# Mutating a nanobody against an HPr-family phosphocarrier

The target was an HPr-family phosphocarrier from Lachnospiraceae, possibly one domain of the protein: MVHQTVKIVNPEGMKIGPAGKFCETAMHYDCHIEFHLDDNIESNAKSMLSILGAGAQFGDVIDIICDGQDEEEALAALVELVEGGFADEEEQ

The starting binder was a 122-residue nanobody: QVQLVETGGGLVQAGGSLRLSCAASGNTSHIRVMGWYRQAPGKQRELVAAITRNLRPFYADSVQGRFTISRDNAKNAVYLQMNSLTPEDTAVYFCNALSIRGRTVEGQKEYWGQGTQVTVSS

In silico complex, binder last:
Amino acid sequence: MVHQTVKIVNPEGMKIGPAGKFCETAMHYDCHIEFHLDDNIESNAKSMLSILGAGAQFGDVIDIICDGQDEEEALAALVELVEGGFADEEEQ
Amino acid sequence: QVQLVETGGGLVQAGGSLRLSCAASGNTSHIRVMGWYRQAPGKQRELVAAITRNLRPFYADSVQGRFTISRDNAKNAVYLQMNSLTPEDTAVYFCNALSIRGRTVEGQKEYWGQGTQVTVSS
Repeated sequence: MVHQTVKIVNPEGMKIGPAGKFCETAMHYDCHIEFHLDDNIESNAKSMLSILGAGAQFGDVIDIICDGQDEEEALAALVELVEGGFADEEEQ
Repeated sequence: QVQLVETGGGLVQAGGSLRLSCAASGNTSHIRVMGWYRQAPGKQRELVAAITRNLRPFYADSVQGRFTISRDNAKNAVYLQMNSLTPEDTAVYFCNALSIRGRTVEGQKEYWGQGTQVTVSS
């Protein structure tokens, strides 16, 4: 199990667009992925309804937790996504 | 166990409207979030709208201002009013619900309906 805290830096927070990118990225990995907002809110990163129900906003700090055989790759990808403000993949 | 049944799909001309309904039955007391996904032929399933138990709605950008999600907690039902429909809205629409028991992810269960077809002709 690996985990890391990250801050939500996009002004929209985790609305459907950013939540969708987070969920889609998480779904590429086999490990269990969740995030915690405050001590009271746990969200399954592979469930759009769970992500939206958590209500993460600009400036919130979430703890991303990955547990499984590809846990390190999953954590790195999700941390990069959040720190980048859920920016679209760069294409030429 | 929760069962979801969608109704209200059908064929409509562009510019028209449809209202989808989804009724939940079974152990519905812990349903915290409900929503609508859609899947068009050859595309991935996408979340269109969601609504919390406290009636806070979320919308995909593609439907903002045209679709309205609403929820009747007493009837355990969720509705999607779809206005100004275009052929790009053609898809199977699926009802989805998240049940949360306790404080952990392990207490969360997701349920899906079988889907209802919406077809918008030009």

The site had a hydrophobic side, formed by the target's helical residues Ile16, Met48, Leu49 and Leu52, and a polar side around the strand from Glu42 to Asn44. Binder residues Val33, Leu47, Asn96 and Leu98 surrounded target Leu49, while binder Phe58 lay against target Ile16 and Leu52. CDR3 ran along the polar side, its Val105 making a backbone hydrogen bond to target Glu42.

Numbering is sequential along each chain and follows no antibody scheme. All structures and effects on binding described here were computed, and none was measured at the bench. Each mutant was made from the baseline, the best binder up to that point, and compared with it.

## p.Tyr59Val

The CDR2 mutation p.Tyr59Val improved the modelled interface and was carried forward. Both the tyrosine and the smaller valine only grazed target Ile16, so the contacts did not explain the gain.

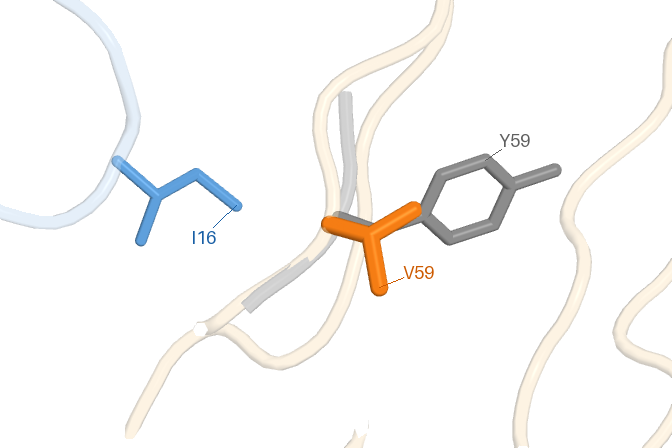
Binder p.Tyr59Val beside target Ile16, with the old side chain gray, the new one orange and the target blue. Only one of the repeated predictions is pictured each time, with dashes for its possible hydrogen bonds; the text follows the consensus of the predictions, so the two can differ.

## p.Leu98Gln/p.Val105His

In CDR3, p.Leu98Gln/p.Val105His was predicted to weaken binding greatly. Leu98 had rested on target Leu49 and Ser50, and Val105 on target Glu34, Glu42, Ser43 and Asn44. The mutant could not be placed reliably on the target. Making two aliphatic contacts polar was a plausible cause, though their shares could not be separated.

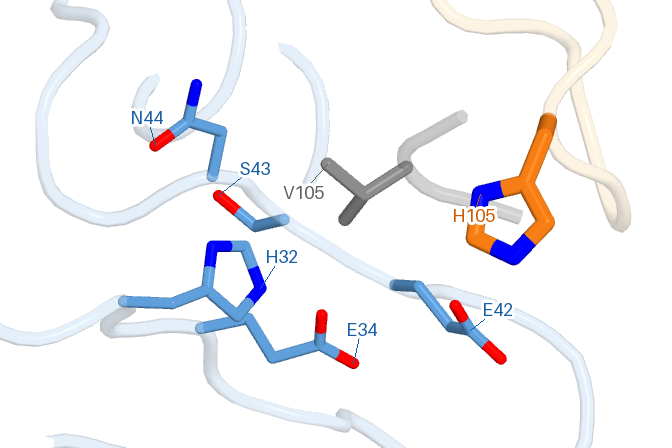
Binder p.Val105His, overlaid on the baseline pose, with target His32, Glu34 and Glu42 to Asn44.

## p.Val33Thr/p.Leu98Met

With p.Val33Thr/p.Leu98Met, the modelled interface deteriorated sharply. Thr33 in CDR1 still met target Leu49, and Met98 still met target Leu49 and Ser50. The cost may have lain in the quality of that packing, since threonine brings a hydroxyl to a hydrophobic contact and methionine is more flexible than leucine.

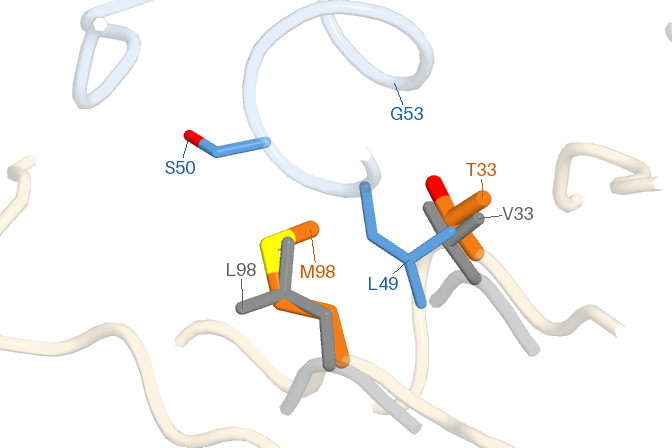
Binder p.Val33Thr/p.Leu98Met with target Leu49, Ser50 and Gly53.

## p.Gly35Thr

The CDR1 mutation p.Gly35Thr was expected to hurt binding badly. Gly35 had been just within reach of target Leu49, whereas Thr35 had no consistent target contact and the nanobody adopted a different pose. The original arrangement probably had no room for a branched side chain here.

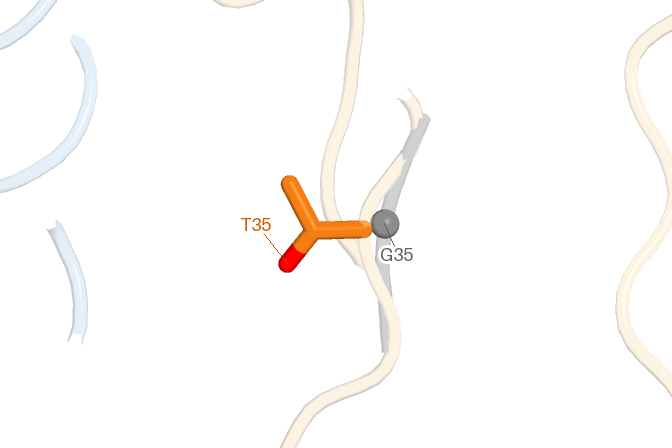
Binder p.Gly35Thr, with the baseline overlaid on the mutant's pose.

## p.Asn96Ser

In CDR3, p.Asn96Ser was predicted to strengthen binding, and it joined Val59 in the baseline. Asparagine had pressed against target Leu49, while serine only brushed it. A smaller polar group may have let that leucine settle more comfortably among the binder's hydrophobic side chains.

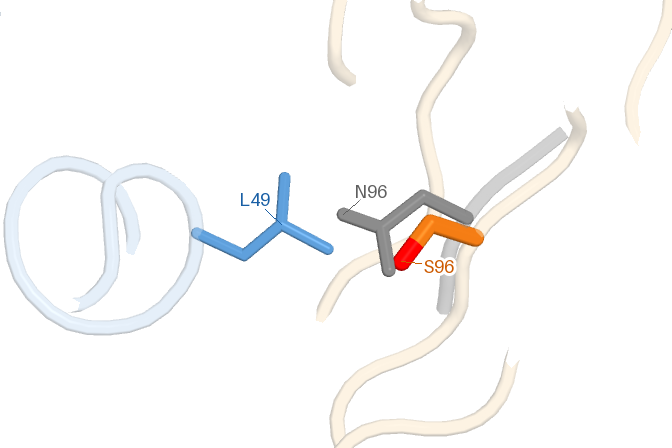
Binder p.Asn96Ser beside target Leu49.

## p.Ser96Asn/p.Glu110Asp

The pair p.Ser96Asn/p.Glu110Asp made the modelled interface much worse. Asn96 again leaned on target Leu49, and binder Leu47 lost its contact with that residue. Asp110, also in CDR3, kept the glutamate's hydrogen bond to target Ser47. Undoing the previous gain probably contributed, but this mutant alone could not apportion the loss.

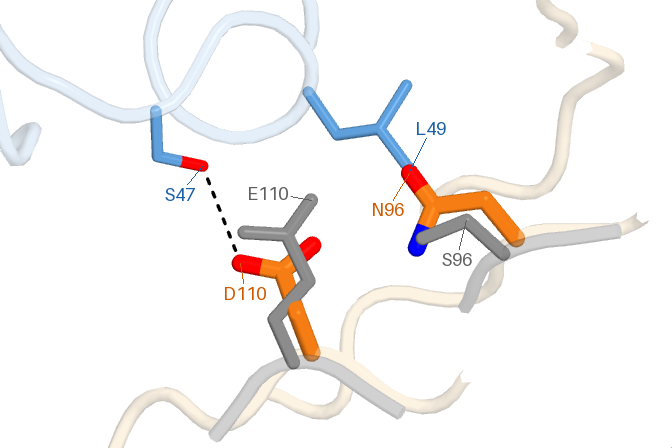
Binder p.Ser96Asn/p.Glu110Asp with target Ser47 and Leu49.

## p.Arg56Leu/p.Val105Arg

Predicted binding fell steeply with p.Arg56Leu/p.Val105Arg. The nanobody sat differently, and CDR2 position 56 exchanged glancing contacts with target Gly55 and Gln57 for one with Ile16. Arg105 merely skimmed target Glu42, without the valine's packing or backbone hydrogen bond. A positive charge might seem suited to the target's glutamates, but arginine may have been too long to fit against the strand.

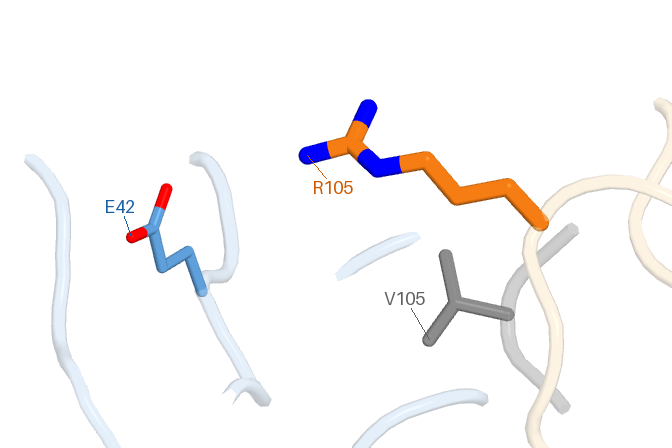
Binder p.Val105Arg near target Glu42, with the baseline overlaid on the mutant's pose.

## p.Ala50Ser/p.Arg103Lys

Together, p.Ala50Ser/p.Arg103Lys were expected to hurt binding severely. Position 50 in CDR2 stayed in marginal contact with target Leu49 and Leu52. Position 103 in CDR3 still brushed target Asn40 and Glu42, though no longer Asp39. The pose shifted, however, and binder Val105 came away from target Ser43 and Asn44, suggesting an indirect cost from one or both of these conservative changes.

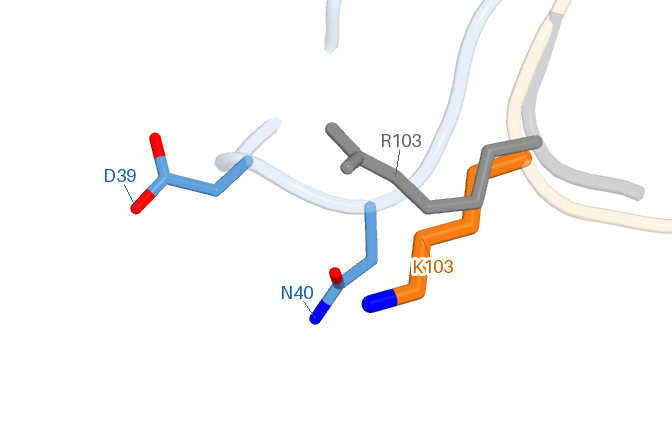
Binder p.Arg103Lys with target Asp39 and Asn40.

## p.Leu98Met

On its own, p.Leu98Met was predicted to weaken binding greatly. Methionine retained the contacts with target Leu49 and Ser50, but binder Leu47 no longer lay against Leu49. Hydrophobicity alone thus seemed insufficient, and leucine's branched shape probably helped organize the cluster. This mutation could also have accounted for the earlier loss alongside p.Val33Thr, leaving the threonine's effect unknown.

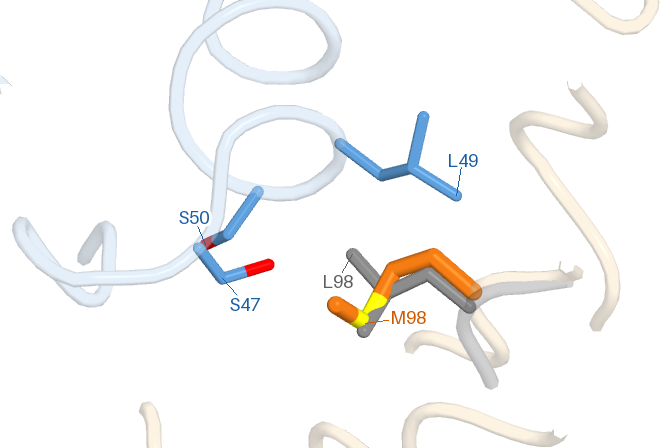
Binder p.Leu98Met with target Ser47, Leu49 and Ser50.

## p.Phe58Tyr/p.Arg103Lys

With p.Phe58Tyr/p.Arg103Lys, the modelled interface deteriorated. Tyr58 covered target Lys15, Ile16 and Leu52, as phenylalanine had in the baseline. Lys103 gained packing and a hydrogen bond with target Asn40, which the arginine had only grazed. These contacts did not explain the loss, although an added hydroxyl near the hydrophobic patch could have carried a cost.

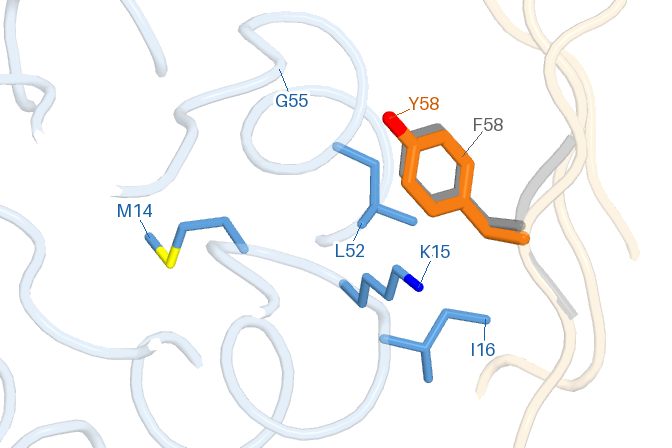
Binder p.Phe58Tyr with target Met14, Lys15, Ile16, Leu52 and Gly55.

## p.Val105Ser

The single mutation p.Val105Ser was expected to hurt binding. Serine kept the backbone hydrogen bond to target Glu42 and added a hydrogen bond to target Glu34, while binder Arg103 gained a backbone-to-backbone bond with Glu42. The valine's packing across the target strands was lost, however, and was apparently worth more than the new bonds.

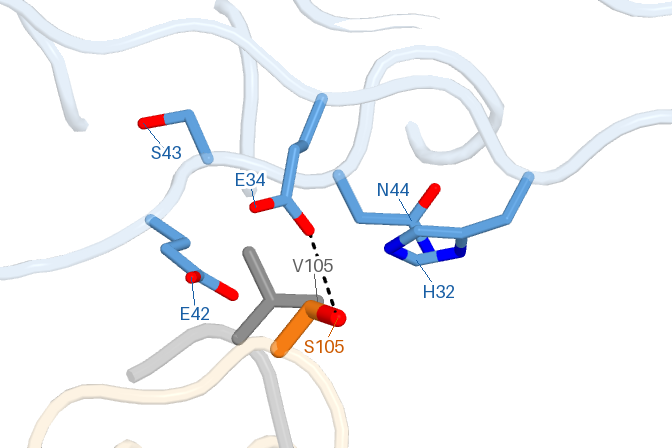
Binder p.Val105Ser with target His32, Glu34 and Glu42 to Asn44.

## p.Leu98Arg/p.Val105Phe

For p.Leu98Arg/p.Val105Phe, the prediction was much weaker binding. No reliable pose emerged, so there were no new contacts to inspect. Arginine would have put a charge beside target Leu49, and phenylalanine a large ring where valine had fitted against the target strands. Either could have been disruptive.

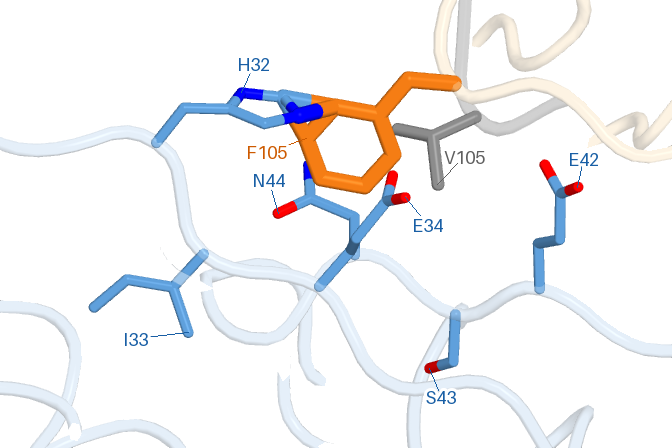
Binder p.Val105Phe with target His32 to Glu34 and Glu42 to Asn44.

## p.Val33Lys

Introducing p.Val33Lys was expected to hurt binding greatly. Valine had formed part of the wall around target Leu49, and with lysine the nanobody found no well-defined position. A long, charged side chain was presumably a poor match for this compact hydrophobic contact.

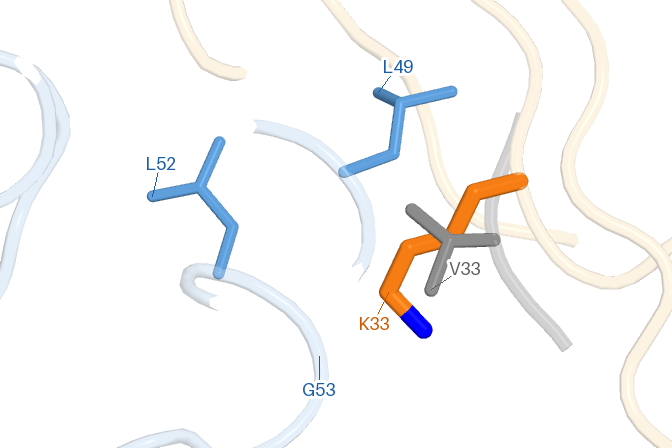
Binder p.Val33Lys with target Leu49, Leu52 and Gly53.

## p.Ile100Val/p.Glu110Asp

The CDR3 pair p.Ile100Val/p.Glu110Asp improved the modelled interface, and both mutations entered the baseline. Neither residue at position 100 made lasting contact with the target, and Asp110 preserved the hydrogen bond to target Ser47. Each side chain lost one carbon, but the contacts did not reveal which change helped. Aspartate was evidently acceptable here, which pointed toward Asn96, alone or in combination, as the problem in their earlier pairing.

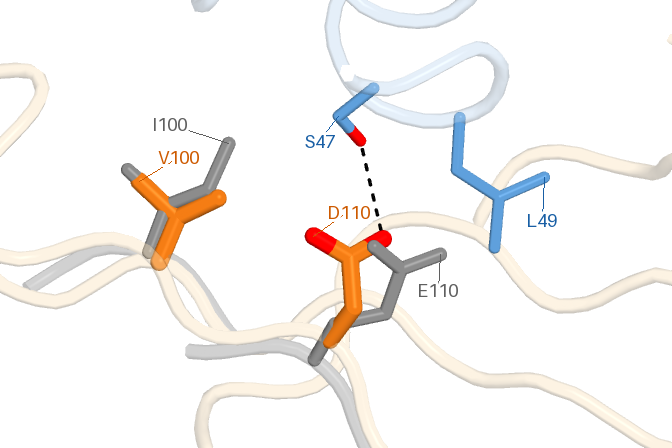
Binder p.Ile100Val/p.Glu110Asp with target Ser47 and Leu49.

## p.Ser96Lys/p.Arg103Thr

After p.Ser96Lys/p.Arg103Thr, the modelled interface deteriorated severely. Lys96 pressed on target Leu49, which serine had hardly reached, while binder Leu47 lost that contact and binder Asp110 lost its bond to target Ser47. Thr103 traded the arginine's hydrogen bond to target Asn40 for packing there and a backbone-to-backbone bond with target Glu42. Binder Phe58 also gained contact with target Lys15. Crowding and charge at position 96 seemed the likelier cause, though neither mutation was tested alone.

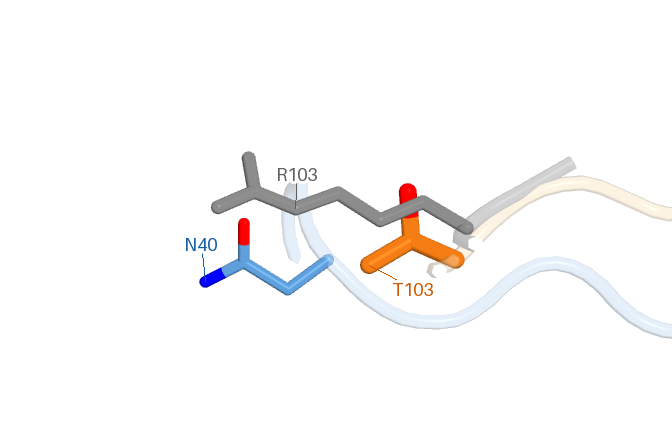
Binder p.Arg103Thr beside target Asn40.

## p.Ser99Asn

The CDR3 mutation p.Ser99Asn left predicted binding essentially unchanged and was not retained. Although next to binder Leu98 in sequence, neither serine nor asparagine engaged the target consistently, which probably explained the tolerance.

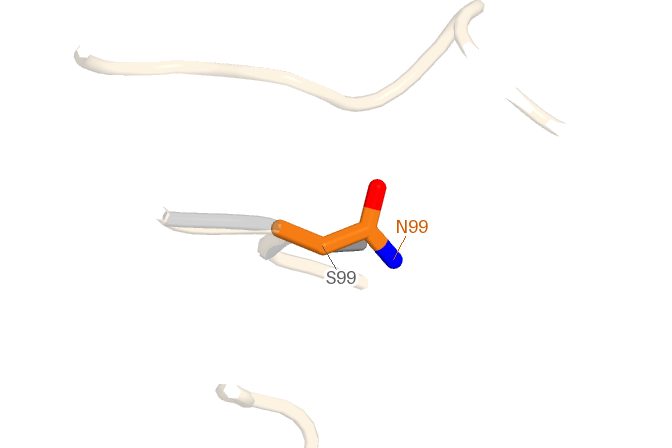
Close-up of binder p.Ser99Asn.

## p.Arg53Ser

In CDR2, p.Arg53Ser made no appreciable difference to the modelled interface, and the baseline stood. Neither side chain held a stable target contact, so the arginine's length and charge appeared to contribute little.

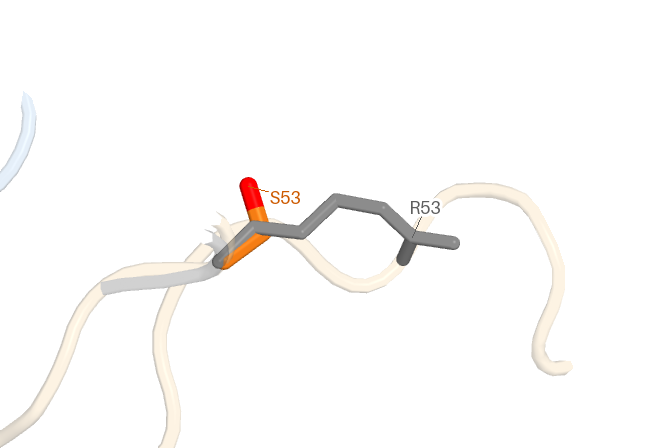
Close-up of binder p.Arg53Ser.

## The final design and what the target wants

The best design carried p.Tyr59Val/p.Asn96Ser/p.Ile100Val/p.Glu110Asp. Its interface was modelled with confidence and was far better than that of the starting nanobody.

Its sequence was: QVQLVETGGGLVQAGGSLRLSCAASGNTSHIRVMGWYRQAPGKQRELVAAITRNLRPFVADSVQGRFTISRDNAKNAVYLQMNSLTPEDTAVYFCSALSVRGRTVEGQKDYWGQGTQVTVSS

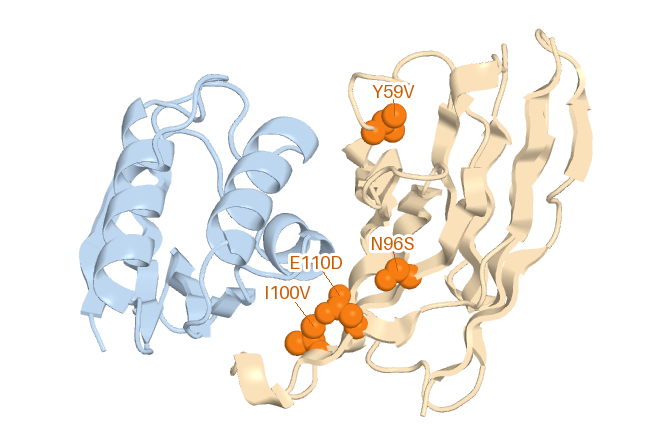
The whole final complex, with the target pale blue, the binder pale orange and the side chains that differ from the start as orange spheres.

The predictions favored a closely fitted hydrophobic cluster around target Leu49, built from binder Val33, Leu47 and Leu98, with glycine at 35 and a small serine at 96 apparently leaving room. Beside it, binder Phe58 covered target Ile16 and Leu52, with framework Ala60 also against Ile16.

On the polar side, they favored a compact valine at binder position 105, combining packing with a backbone bond to target Glu42, which binder Thr104 also contacted. Hydrogen bonds completed the interface, from binder Arg103 to target Asn40, binder Gln108 to target Ser50 and the Glu42 backbone, and binder Asp110 to target Ser47. Valine was also preferred to tyrosine at binder position 59, for no evident structural reason.

Single mutations argued against lysine at binder position 33, threonine at 35, methionine at 98 and serine at 105. Paired mutations argued, less conclusively, against lysine at 96, polar or charged residues at 98 and bulky ones at 105. Overall, the predictions favored preserving the fit around target Leu49 and along the Glu42 strand over adding hydrogen bonds at its expense.